A binder for this site on discoidin domain-containing receptor 2, from a butterfly (Papilionoidea), faces a mixed chemical problem. Aromatic rings and prolines offer nonpolar surface, but they lie among basic side chains, amides and open loops, whose polar groups need new partners when water is displaced.

Target sequence, possibly a single domain of the receptor: MRTALSRSLALNTAFSQCIAPLGIENGLIPDKDLTASSSFNDGNVGPQNGRLNQEIKGGAWCPKSQITTESTEWLEVNLHTVHVITGAGTQGRFGNGQGQEYAEAYVLEYWRPKLGKWVRYRGADGQEILTGNANTYLEKKNHLQPPIWASKIRFIPYSSHRRTVCMRVELYGCYWSGK

Starting minibinder, 68 residues with three helices: MKYPTEEEAKEFLKKAEKLIKEEIKENGLDLKEVIVLFFLLFRYHFKGKKVTSSFYNELLKEFLKQIQ

All structures and all gains or losses in binding are computational predictions, unchecked by experiment. Each trial modifies the parent, meaning the best design so far, and every substitution is in the binder.

## Trial 1

G to L at position 28 and R to W at position 43 make predicted binding much stronger. In the loop after helix 1, G28 offers only a backbone hydrogen bond to target K114. L28 keeps it, adds a backbone bond to target R112 and rests against target L115. On helix 2, R43 hydrogen-bonds to the backbone of target F15 and S16, whereas W43 only grazes S16. The contacts suggest that the loop supplies the gain, though neither substitution is tested alone. Both carry forward.

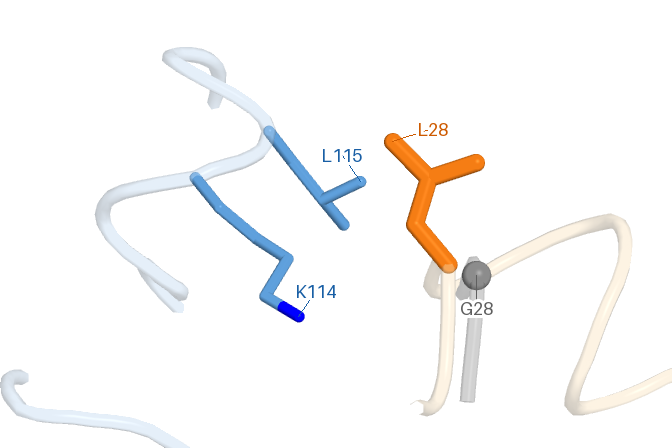
G to L at position 28 near target K114 and L115, with the old side chain gray, the new one orange and target residues blue. Here and below, any dashes link polar atoms that lie close in one sampled model; a bond that most other predictions lack is treated as absent in the text.

## Trial 2

With E to Y at position 33, I to V at position 35 and L to A at position 60, the variant badly underperforms in silico and is dropped. In the parent, E33 on helix 2 forms salt bridges with target R112 and K114 while lying against target W149 and W176. Binder I35 and L60 have no consistent contacts at this stage. The variant cannot be placed reliably, plausibly because tyrosine lacks the negative charge those basic residues attract.

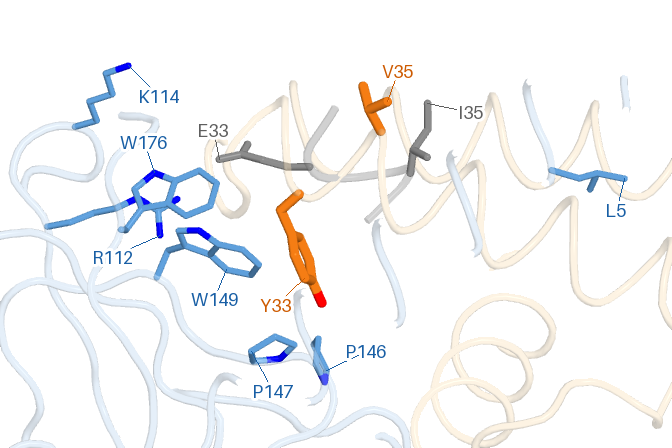
E to Y at position 33 and I to V at position 35, with target residues including R112, K114, W149 and W176.

## Trial 3

E to Q at position 23 together with L to A at position 37 is predicted to weaken binding greatly, so the parent stays. Position 23 on helix 1 still touches target P146, and position 37 on helix 2 still meets target P147 and W149. However, the binder shifts, and its N27 loses target Y110 and R112. New contacts, including a salt bridge from binder E22 to target R122, apparently fail to compensate.

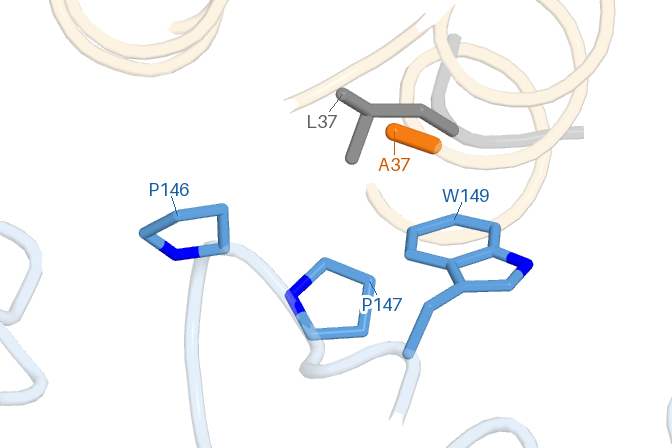
L to A at position 37 beside target P146, P147 and W149.

## Trial 4

D to S at position 30, E to K at position 33 and L to T at position 41 give a far poorer predicted binder, which is set aside. The parent's loop residue D30 skims target K114, and its L41 on helix 2 contacts target Q145. No dependable complex emerges for the variant. Lysine at 33 would face target R112 and K114, probably turning attraction into repulsion.

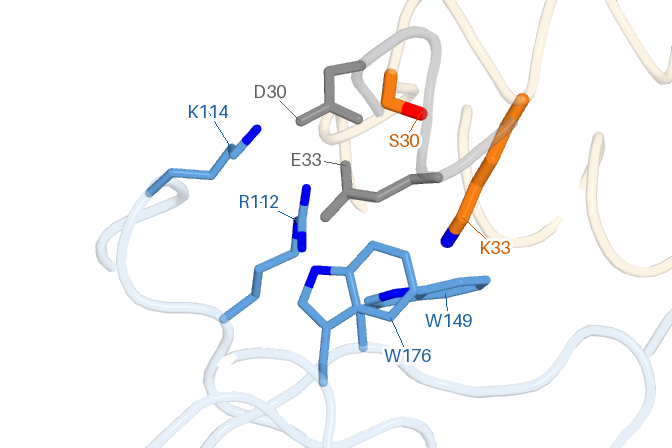
E to K at position 33 and D to S at position 30, overlaid on the parent's pose, with target R112, K114, W149 and W176.

## Trial 5

After K to S at position 2 and N to G at position 27, the design is much less likely to bind, by the model. Position 2 has no lasting contact in either form. N27, at the end of helix 1, lies against target Y110, hydrogen-bonds to it and makes a backbone bond with target R112. Glycine loses all of this, and the binder moves. Its flexibility may also loosen the helix end. Neither substitution is kept.

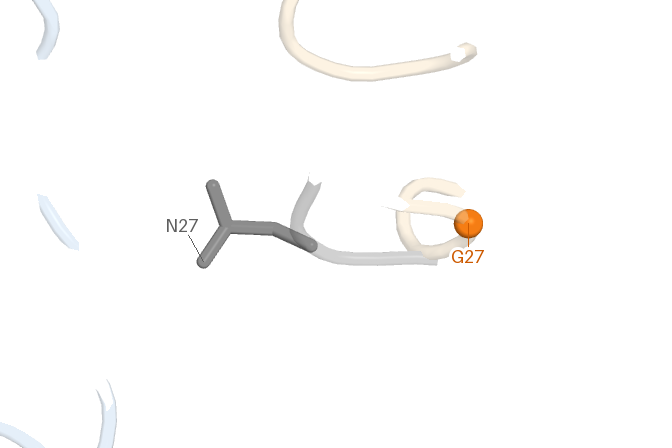
N to G at position 27, with the parent overlaid on the new pose.

## Trial 6

Predicted binding is far weaker with E to D at position 33 and Y to I at position 44, and the parent stands. The variant has no trustworthy placement. Aspartate keeps the charge but is a methylene shorter, so it may not reach target R112 and K114. The change at 44 could also matter, since it removes a helix 2 ring that rests on target H143 and Q145.

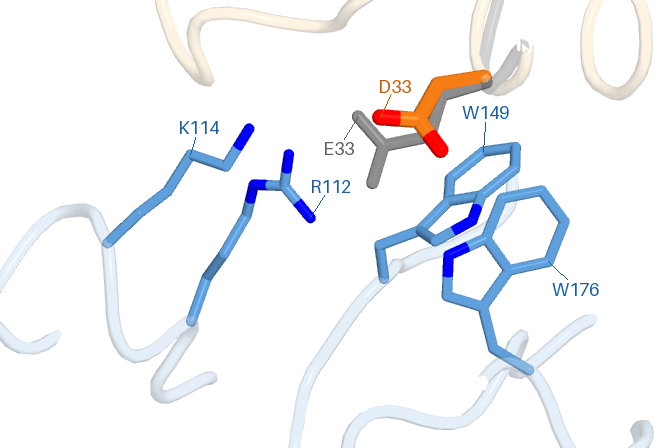
E to D at position 33, overlaid on the parent's pose, with target R112, K114, W149 and W176.

## Trial 7

E to Q at position 23 with F to L at position 39 outperforms the parent in silico and replaces it. Q23 touches target P146 as glutamate does. On helix 2, F39 contacts target L9 in the parent, while L39 has no regular partner. Elsewhere, binder E26 gains a salt bridge to target R122. That bridge or the reduced bulk at 39 might explain the improvement.

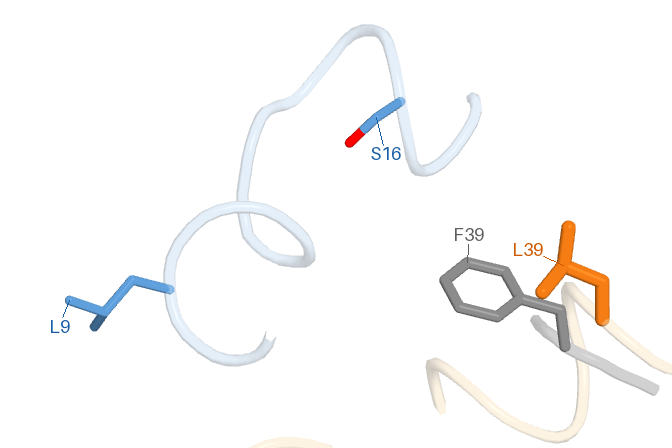
F to L at position 39 with target L9 and S16.

## Trial 8

W to Q at position 43, K to S at position 49 and S to Y at position 53 are predicted to weaken binding sharply and are discarded. W43 leans on target S16, whereas Q43 only brushes target N12 and F15. Positions 49, in a loop, and 53, on helix 3, lack stable contacts before and after. The binder shifts, separating its E26 from target R122 and its N27 from target Y110. The local contacts do not explain why it moves.

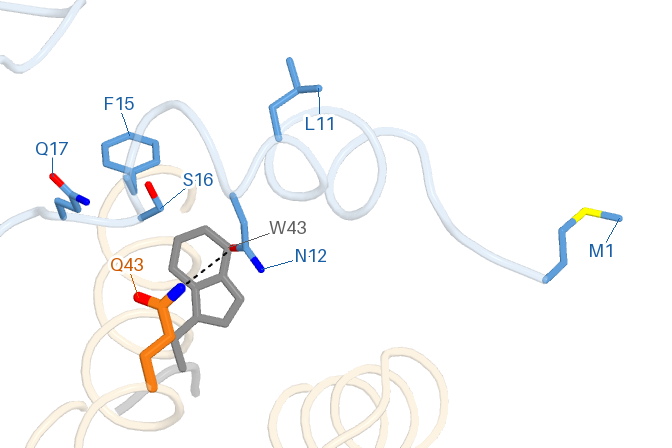
W to Q at position 43 with target residues including N12, F15 and S16.

## Trial 9

Combining L to E at position 19, N to F at position 27 and L to A at position 28 yields a much poorer predicted binder, and the parent remains. No reliable complex is found. Glutamate would put a charge where L19, on helix 1, covers nonpolar target A124 and P146. Phenylalanine cannot reproduce the hydrogen bond to target Y110, and alanine offers less surface to target L115. Any of these could contribute.

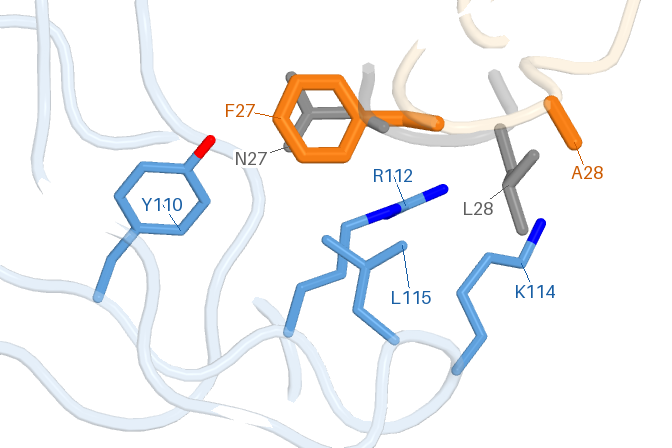
N to F at position 27 and L to A at position 28, overlaid on the parent's pose, with target Y110, R112, K114 and L115.

## Trial 10

L to A at position 37 and L to S at position 39 leave predicted binding about the same, so the parent is retained. A37 still meets target P147 and W149, and position 39 remains unengaged. Binder N27 loses target Y110 and R112, perhaps offset by new contacts with target Q145 and V119. This variant differs from that of trial 3 only in having serine instead of phenylalanine at 39, so the model prefers the small polar residue in this background.

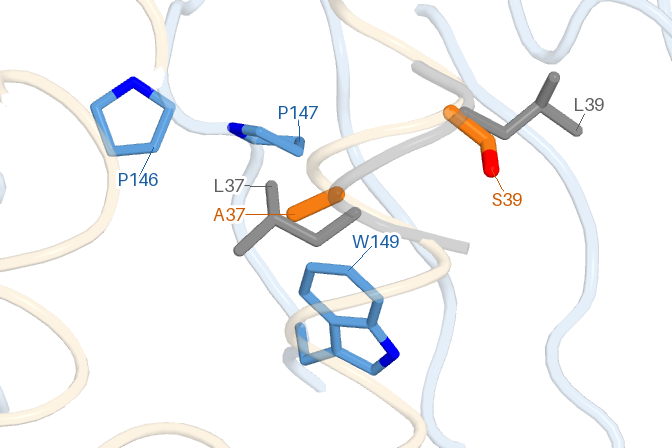
L to A at position 37 and L to S at position 39, with target P146, P147 and W149.

## Trial 11

By the model, L to E at position 19, N to F at position 27 and W to R at position 43 make binding far less likely, and none is kept. The variant's placement is uncertain. It shares E19 and F27 with trial 9 but retains L28, which points to a mismatch at target A124 and P146, at target Y110, or at both. Removing W43 from target S16 may add to the loss.

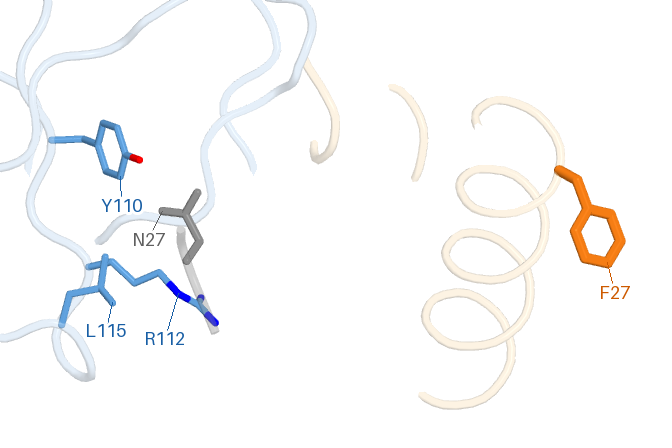
N to F at position 27, overlaid on the parent's pose, with target Y110, R112 and L115.

## Trial 12

K to F at position 15, L to S at position 39 and W to N at position 43 produce a better predicted binder, which becomes the parent. On helix 1, K15 has no persistent contact, but the new phenylalanine lies against target A124 and Q145. Position 39 now touches target N12, and position 43 trades contact with target S16 for a hydrogen bond to N12. Binder V36 also gains target F15, and binder Y56 gains target N12. Smaller polar residues may let helix 2 settle against the target's helix, though the credit cannot be divided among the substitutions.

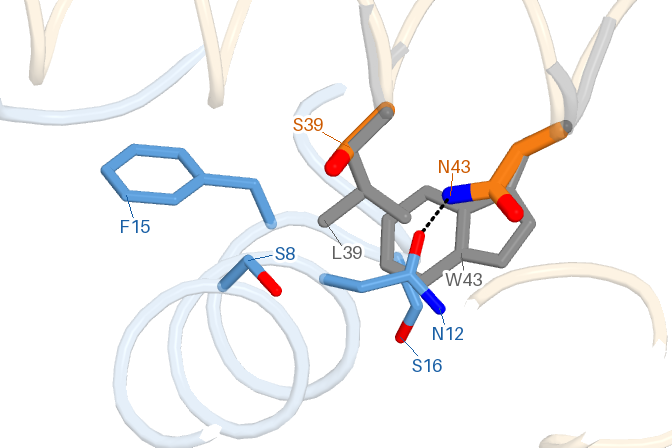
W to N at position 43 and L to S at position 39, with the parent overlaid on the new pose, near target S8, N12, F15 and S16.

## Trial 13

Predicted binding is weaker after L to A at position 37 and I to V at position 67, and the parent is unchanged. Position 67 on helix 3 makes no regular contact either way. A37 keeps target W149 but loses P147, and binder N27 again parts from target Y110 and R112. That loss accompanies every A37 variant, suggesting that leucine's bulk helps set how the binder sits.

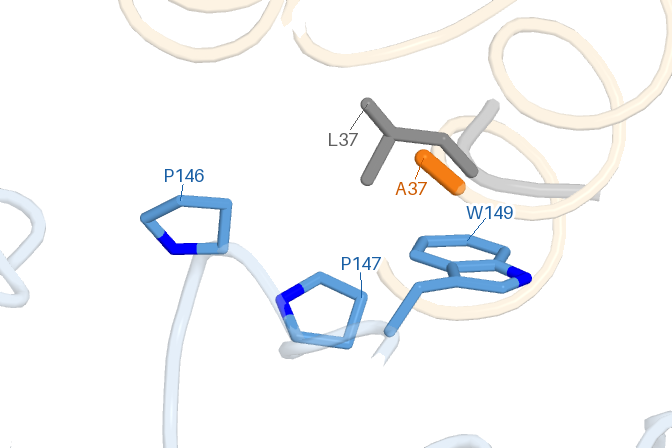
L to A at position 37 near target P146, P147 and W149.

## Trial 14

N to G at position 27 with H to F at position 45 underperforms in silico by a wide margin and is not carried forward. Neither residue at 45, on helix 2, engages the target. G27 gives up target Y110 and R112 for a glancing contact with L115, and neighboring binder L28 loses its backbone bonds to target R112 and K114. As in trial 5, losing asparagine is the likelier cause.

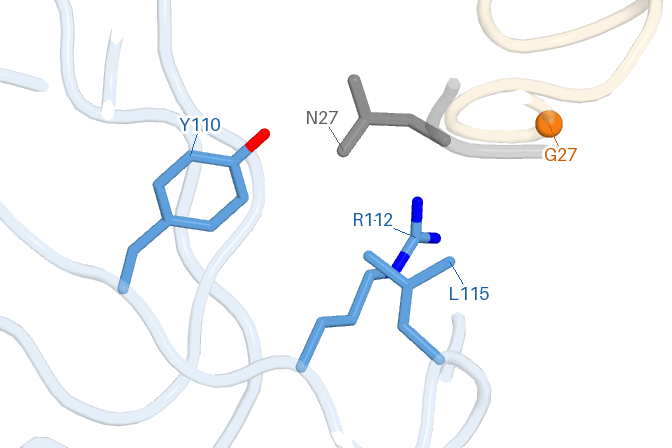
N to G at position 27 with target Y110, R112 and L115.

## Trial 15

L to I at position 29, L to M at position 41 and I to V at position 67 make predicted binding much weaker, leaving the parent in place. Loop position 29 moves from a faint touch on target R112 to contact with target W149. M41 keeps target Q145, and V67 stays unengaged. Binder N27 again loses target Y110 and R112. Isoleucine branches close to the backbone and may reshape the loop, but its effect is not isolated.

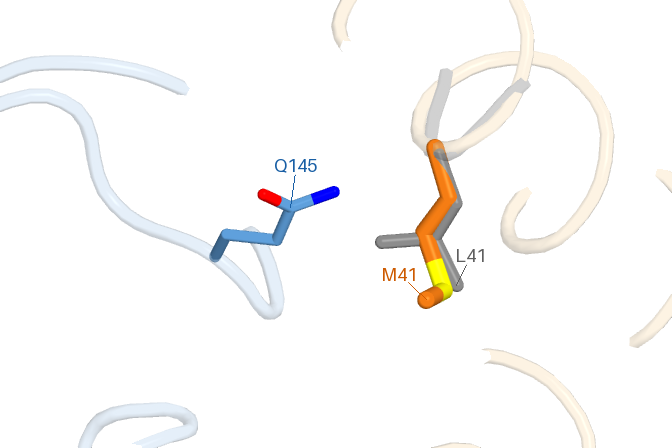
L to M at position 41 beside target Q145.

## Trial 16

With E to K at position 22, S to A at position 39 and Y to W at position 56, the variant roughly matches the parent in silico and is not adopted. Position 22 on helix 1 has no firm partner in either design, and A39 retains target N12. On helix 3, W56 covers target S8, L9 and N12 as tyrosine does, and still hydrogen-bonds to S8. The salt bridge to target R122 and the backbone bonds to target R112 disappear, and the contacts do not show why this costs so little.

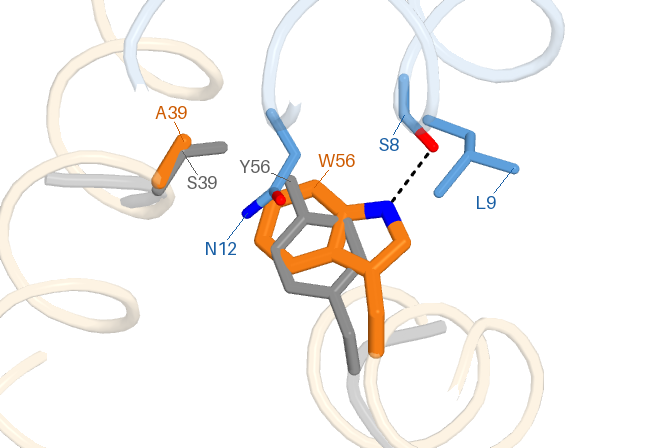
Y to W at position 56 and S to A at position 39, with target S8, L9 and N12.

## What the predictions favor

The best design is that of trial 12, which also carries the substitutions of trials 1 and 7. Its predicted binding is far stronger than that of the start, and its interface is modelled with confidence.

Final sequence: MKYPTEEEAKEFLKFAEKLIKEQIKENLLDLKEVIVLFSLLFNYHFKGKKVTSSFYNELLKEFLKQIQ

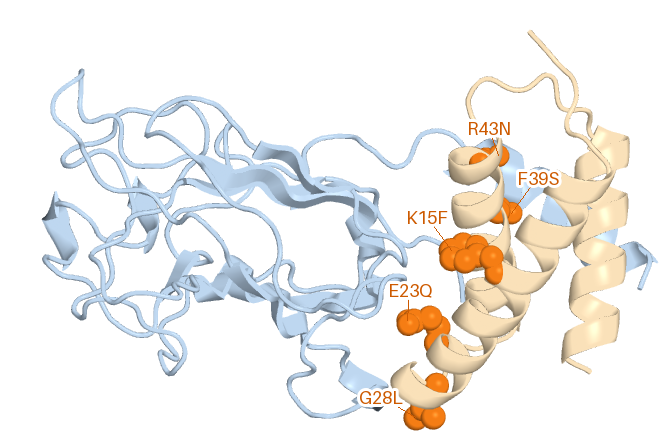
The final complex, with the target pale blue, the binder pale orange and side chains that differ from the start as orange spheres.

The predictions favor a precise polar fit around target Y110, R112 and K114. The binder supplies it through asparagine at 27, the backbone of leucine at 28 and glutamate at 33. Every variant replacing N27 or E33 fares far worse, although each carries other substitutions too.

Around this center, the favored side chains are hydrophobic. Binder F15 and L19 cover target A124, Q145 and P146, binder L28 meets target L115, and binder V36, L37 and L40 cover target F15, P147, W149 and W176. Facing target N12, the model favors a small residue at 39 with asparagine at 43, and accepts tyrosine or tryptophan at 56.

The predictions argue against a charge at 19, glycine or phenylalanine at 27, and a shorter, neutral or positive residue at 33. Phenylalanine at 39 and alanine at 37 are also best avoided, especially together, and even conservative changes deserve caution when they pull binder N27 away from target Y110.